The target is a type II toxin-antitoxin system PemK/MazF family toxin from Coriobacteriia.

Target sequence: MKIVSISQDFFDLVDGDRELMLKHNRPCIVVVRLRFRAKRRDFAVPLRSNIAPNVPKDQYFALPPRPTTRPGCRHGIHYIKMFPIAKSYQRRFRTEGSAYYETLQRIIDGNTKRIVSECQSYLDRYEREGRPRFAVDIDRIVGLLEGEK

Starting binder sequence: GEEEREARVEAIMEELARLFERYGLEDMATESYLRNFAEWLLDQGITTPDDIEDFFLMMFDLEAQ

Backbone model:
Amino acid sequence: MKIVSISQDFFDLVDGDRELMLKHNRPCIVVVRLRFRAKRRDFAVPLRSNIAPNVPKDQYFALPPRPTTRPGCRHGIHYIKMFPIAKSYQRRFRTEGSAYYETLQRIIDGNTKRIVSECQSYLDRYEREGRPRFAVDIDRIVGLLEGEK
Amino acid sequence: GEEEREARVEAIMEELARLFERYGLEDMATESYLRNFAEWLLDQGITTPDDIEDFFLMMFDLEAQ
Repeated sequence: MKIVSISQDFFDLVDGDRELMLKHNRPCIVVVRLRFRAKRRDFAVPLRSNIAPNVPKDQYFALPPRPTTRPGCRHGIHYIKMFPIAKSYQRRFRTEGSAYYETLQRIIDGNTKRIVSECQSYLDRYEREGRPRFAVDIDRIVGLLEGEK
Repeated sequence: GEEEREARVEAIMEELARLFERYGLEDMATESYLRNFAEWLLDQGITTPDDIEDFFLMMFDLEAQ
């Protein structure tokens, strides 16, 4: 499961969701072939360094904090911020020369099955119960991607 | 409980502080970073001095002294 960044072209296409994390060079993981509304799609799931302490622990996969992580905040792969993504919008996130990111990659690789399962569980709840508060509007982005032909 | 968790977090923070000092990285070892790091280590079950040092050395790309 590789760490990527998302091209500006994607953000230009899908602009208009306040919950979509638009920060330049934000690292994401890509989870392939998740099921959403009877279709298999790839999803980008952002890494966030300042997940607030009151965010339920089942909304993210915890990672080691950064020195810049605010007091009490968590670093993690934040499931409710995930969005569908095509390969054409994925860019390499350079991890070479960073022992920290190489450590993150090892942790992610050792937990791939758990992360995939929790991502799929989130999407199942999204379909069943509707978009939760503070979540990316996945249905809107699916529509924009499918309208691009 | 919460008091026992706090005592364990503080013990890990003390171990981390010793490691940051031993390897010359004291300047980055603020109380807030030590606490966030210790909380994560505790949640992962990385709680013995040997395990904490092994993780620390890997994350900072260091050789054991």

All structures and changes in binding described here are predictions, not measurements.

## Mutant 1

F37->M + W40->K alters the binder's second helix. F37 only grazes the target's P65, whereas W40 lies against target residues A62, L63, P64, P65 and I107 and hydrogen-bonds to the L63 backbone. Predicted binding is much weaker than for the starting design, which remains the baseline. No reliable bound arrangement emerges, plausibly because charged lysine cannot replace a broad ring on this nonpolar patch.

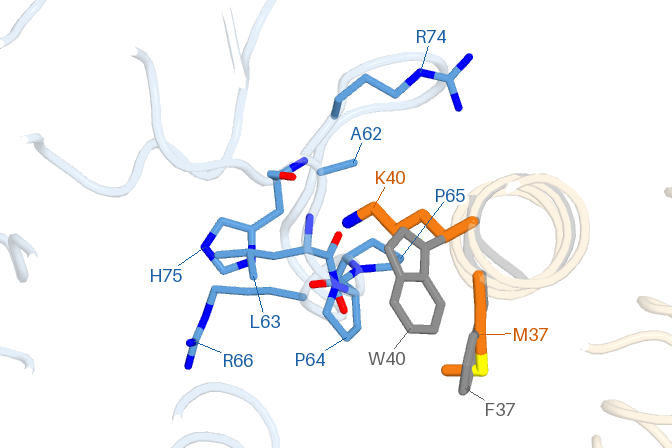
W40->K + F37->M overlaid on the baseline pose near target A62 to R66, with old side chains gray, new ones orange and target residues blue. In every panel, a dashed line is a polar contact in that particular model; the discussion ignores those that don't recur across predictions.

## Mutant 2

In N36->L + F55->H, the original asparagine touches target P65 and hydrogen-bonds to the backbone of T69, R70 and G72. F55, on the binder's third helix, rests on target P64 and T103. The pair is predicted to be very harmful, leaving the binder's placement uncertain. Leucine's side chain cannot form hydrogen bonds and histidine is more polar than phenylalanine, so either could be responsible.

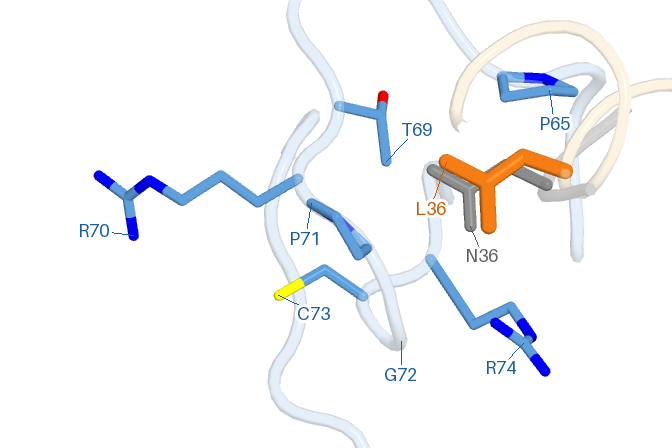
N36->L beside target P65 and T69 to R74.

## Mutant 3

D43->A + M59->G replaces an aspartate salt-bridged to the target's K57 and R74 and a methionine lying against its Y100. Predicted binding is far weaker, with no dependable model of the complex. Charge pairing and packing are probably both lost, and glycine may also loosen the helix.

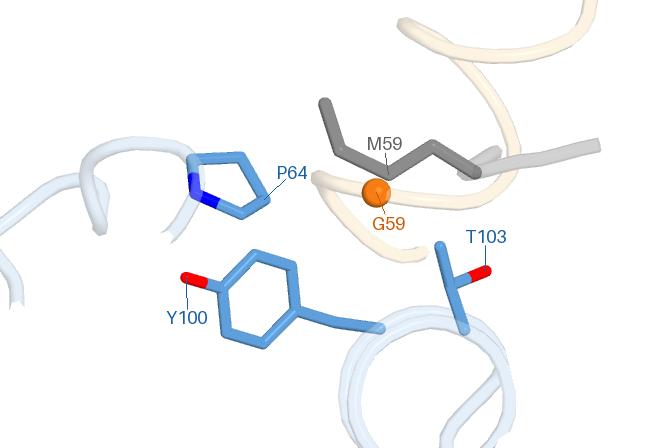
M59->G near target P64, Y100 and T103.

## Mutant 4

W40->L + F55->S changes both binder rings that meet the target's P64. This is predicted to be very harmful. The docking is uncertain, but leucine, although nonpolar, lacks tryptophan's breadth and hydrogen-bond donor, and serine would cover little of the surface under phenylalanine.

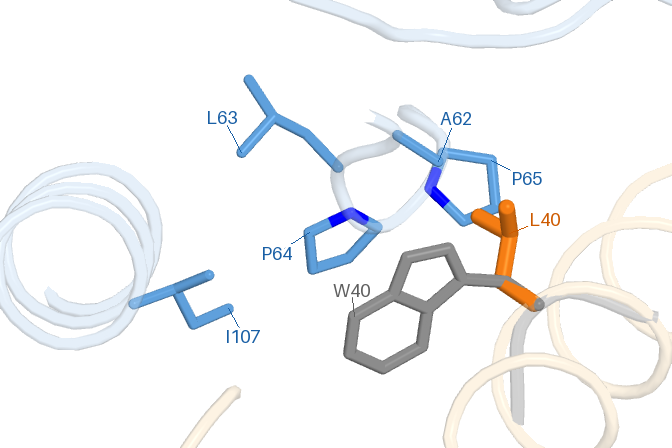
W40->L overlaid on the baseline pose, with target A62 to P65 and I107.

## Mutant 5

D43->K + F55->V reverses the charge facing target K57 and R74 and shortens the side chain on target P64 and T103. Much weaker binding is predicted, without a trustworthy pose. Lysine may repel its basic neighbors, while valine has less reach and suits helices poorly.

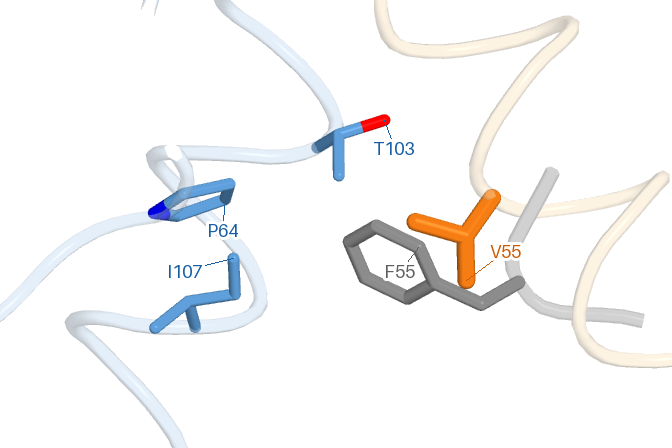
F55->V beside target P64, T103 and I107.

## Mutant 6

F37->L + F55->R exchanges two phenylalanines, one brushing target P65 and one seated on target P64 and T103. Predicted binding is far weaker, and the binder finds no convincing position. Arginine's charge on a largely nonpolar surface is a plausible cause, though this pair does not isolate it.

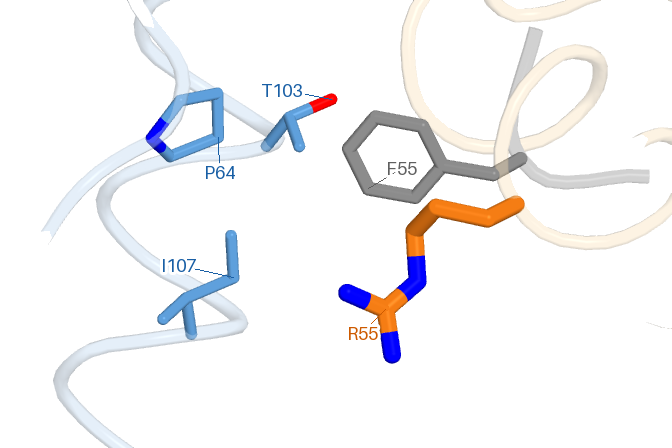
F55->R beside target P64, T103 and I107.

## Mutant 7

D43->H + F55->Q + M59->F changes the partners of three target sites: K57 and R74, P64 and T103, and Y100. The combination is predicted to be very harmful. New contacts cannot be assigned reliably; the missing negative charge, the polar glutamine and the rigid ring at binder position 59 could each contribute.

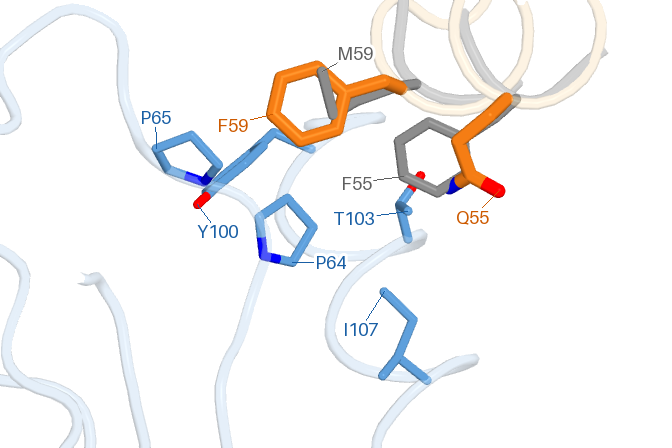
M59->F + F55->Q overlaid on the baseline pose, near target P64, Y100 and T103.

## Mutant 8

F37->L + F60->H + E63->K involves binder residues with little direct contact: F37 skims target P65, and the other two have no consistent partner. Predicted binding is much stronger, and all three mutations enter the baseline.

Binder L37 now sits against target P65 and H60 grazes target A99. Binder K63 makes no lasting contact, and E39 loses its salt bridge to target R74. Leucine may fit the proline better than phenylalanine does, but these modest changes neither fully explain the gain nor single out one mutation.

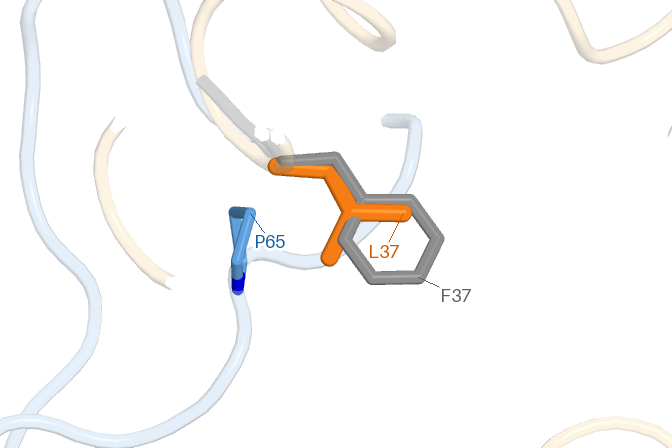
F37->L beside target P65.

## Mutant 9

Y33->F + D43->S + M59->A replaces a tyrosine lying along target P65, R66 and P67, the aspartate paired with target K57, and the methionine on target Y100. Against the new baseline, predicted binding is much weaker.

Binder F33 keeps the tyrosine's contacts, but S43 loses the salt bridge and A59 only brushes target A99, Y100 and T103. Binder M28 also leaves target P67. The two shortened side chains seem likelier causes than the missing hydroxyl.

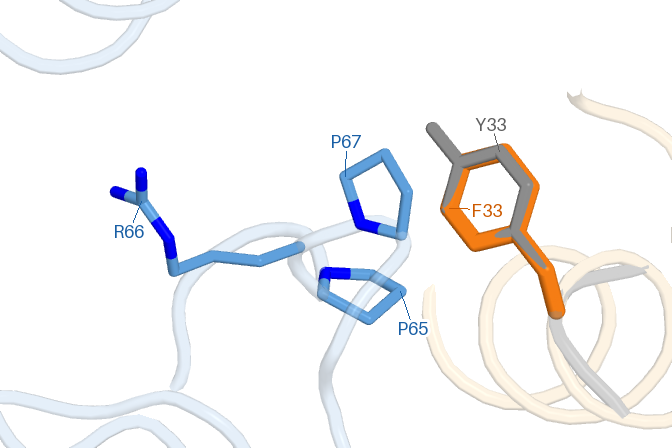
Y33->F along target P65, R66 and P67.

## Mutant 10

W40->M + F55->T substitutes the rings that together cover target A62 to P65, T103 and I107. The change is predicted to be very harmful and yields no credible complex. As with lysine and leucine, methionine probably cannot reproduce tryptophan's flat surface and precisely placed hydrogen bond, although threonine may share the blame.

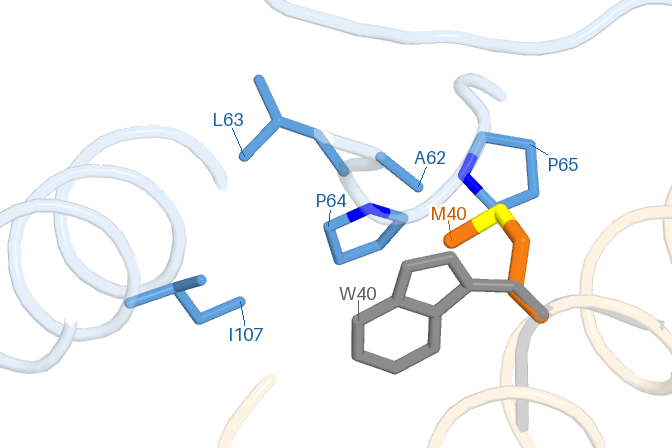
W40->M overlaid on the baseline pose, with target A62 to P65 and I107.

## Mutant 11

In M59->L + D61->G, the methionine contacts target Y100, while the aspartate, in a binder loop, just reaches target A99. The pair is predicted to be helpful and joins the baseline.

Binder L59 meets both Y100 and T103 of the target, and G61 still grazes A99. Binder M58 gains packing and a backbone hydrogen bond with target T103. Leucine's shape, glycine's flexibility or both may let the end of the helix settle closer.

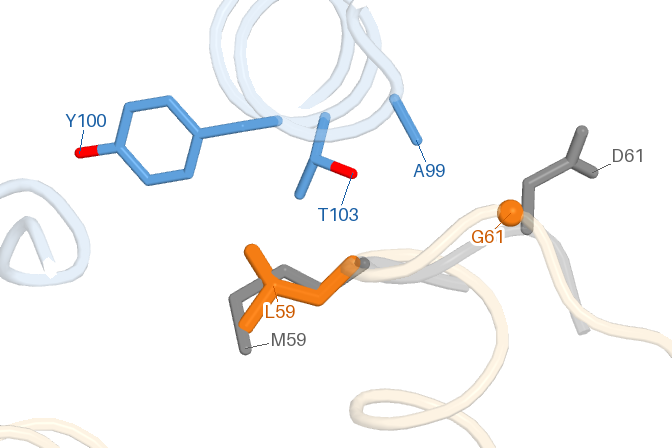
M59->L + D61->G near target A99, Y100 and T103.

## Mutant 12

Y33->F + L37->K alters two neighbors of target P65; the tyrosine also touches target R66 and P67. Predicted binding is far weaker, with no well-defined pose. Because phenylalanine preserves those contacts in mutant 9, suspicion falls on lysine, which would put a charge against the proline.

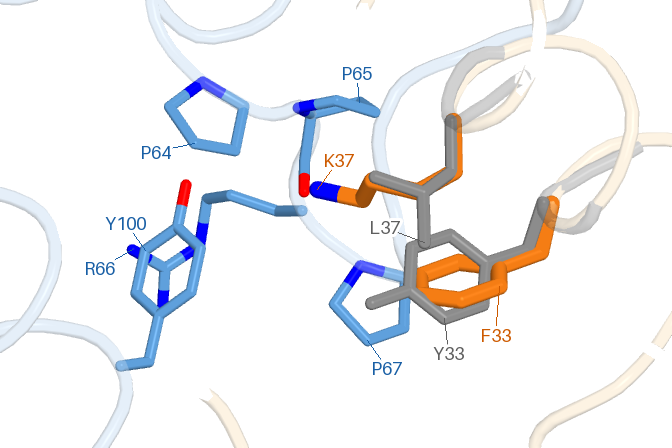
Y33->F + L37->K overlaid on the baseline pose, near target P64 to P67.

## Mutant 13

Y33->Q + L59->M exchanges the ring along target P65 to P67 and restores methionine where leucine touches target Y100 and T103. Binding is predicted to be weaker. Binder Q33 hydrogen-bonds to the target's P67 backbone but loses the ring's packing. Binder M59 keeps target Y100, adding a hydrogen bond between their backbones, but gives up T103. The new bonds apparently do not repay the lost packing.

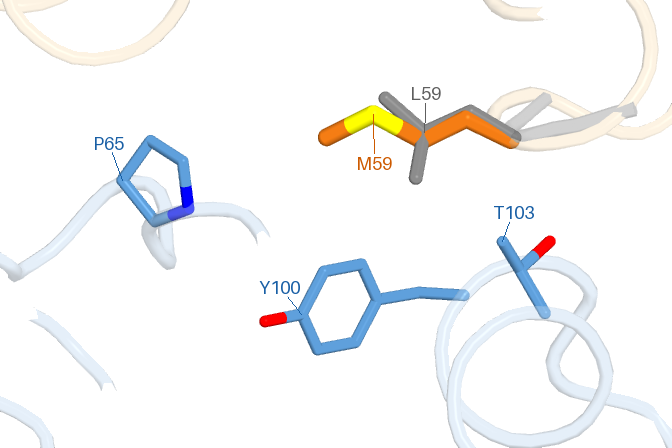
L59->M near target P65, Y100 and T103.

## Mutant 14

S32->V + Y33->V + H60->Y changes residues that respectively touch target P71, span target P65 to P67, and skim target A99. It is predicted to be very harmful. Binder V32 and Y60 retain their predecessors' contacts and F55 gains target I107, but V33 scarcely reaches target P67. Losing the ring at binder position 33 is the likeliest explanation.

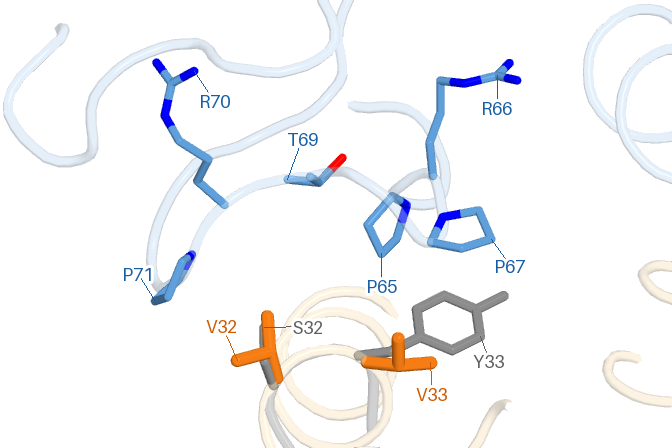
Y33->V + S32->V beside target P65 to P67 and T69 to P71.

## Mutant 15

L37->R + L59->W replaces one leucine on target P65 and another on target Y100 and T103. Predicted binding is much weaker, and the bound geometry is unresolved. Arginine brings charge to a nonpolar contact, and tryptophan may be too bulky for its site.

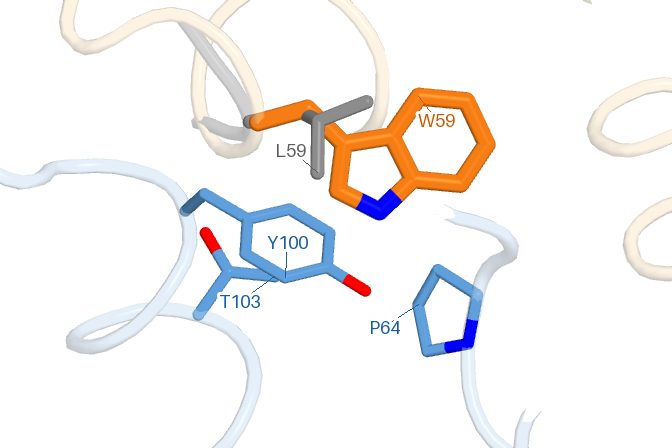
L59->W overlaid on the baseline pose, with target P64, Y100 and T103.

## Mutant 16

N36->E + L37->E + D43->T changes the asparagine bonded to the target's loop backbone, the leucine on its P65 and the aspartate paired with its K57. The set is predicted to be very harmful, so the baseline stands. Without a reliable pose the cause is uncertain, but glutamate lacks asparagine's hydrogen-bond donor and leucine's nonpolar tip, and threonine cannot form a salt bridge.

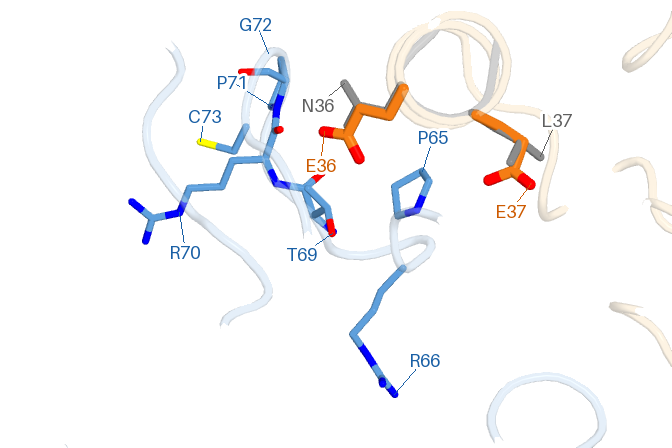
N36->E + L37->E overlaid on the baseline pose, near target P65 and T69 to C73.

## What the target asks of a binder

The best design is mutant 11, carrying F37->L + M59->L + F60->H + D61->G + E63->K. Its complex is modelled with confidence, and its predicted binding is much stronger than the starting design's.

Final sequence: GEEEREARVEAIMEELARLFERYGLEDMATESYLRNLAEWLLDQGITTPDDIEDFFLMLHGLKAQ

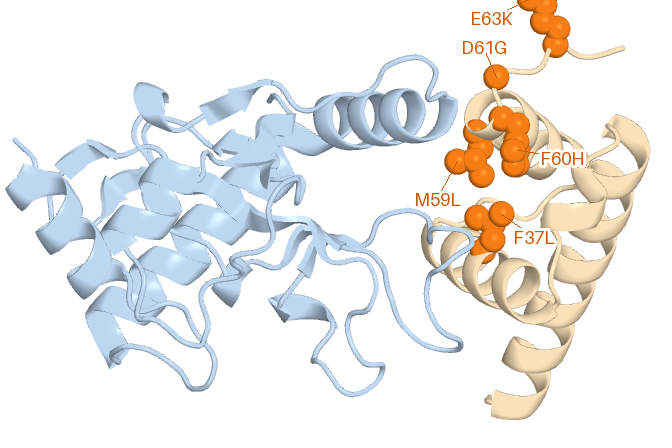
The final complex, with the target pale blue, the binder pale orange and side chains that differ from the start as orange spheres.

The predictions favor nonpolar cover for the target's proline-rich loop: an aromatic ring at binder position 33, leucine at 37, tryptophan at 40 and phenylalanine at 55. Binder N36 and W40 add hydrogen bonds to that loop's backbone, and D43 supplies a negative charge for target K57. Against the target helix bearing Y100 and T103, they favor medium-sized nonpolar side chains, the binder's M58 and L59.

They disfavor charge at binder positions 37, 40 and 55, smaller or polar replacements for the rings at 33, 40 and 55, very small or bulky residues at 59, and loss of N36 or D43. Since every mutant combines mutations, these preferences for individual positions remain inferences.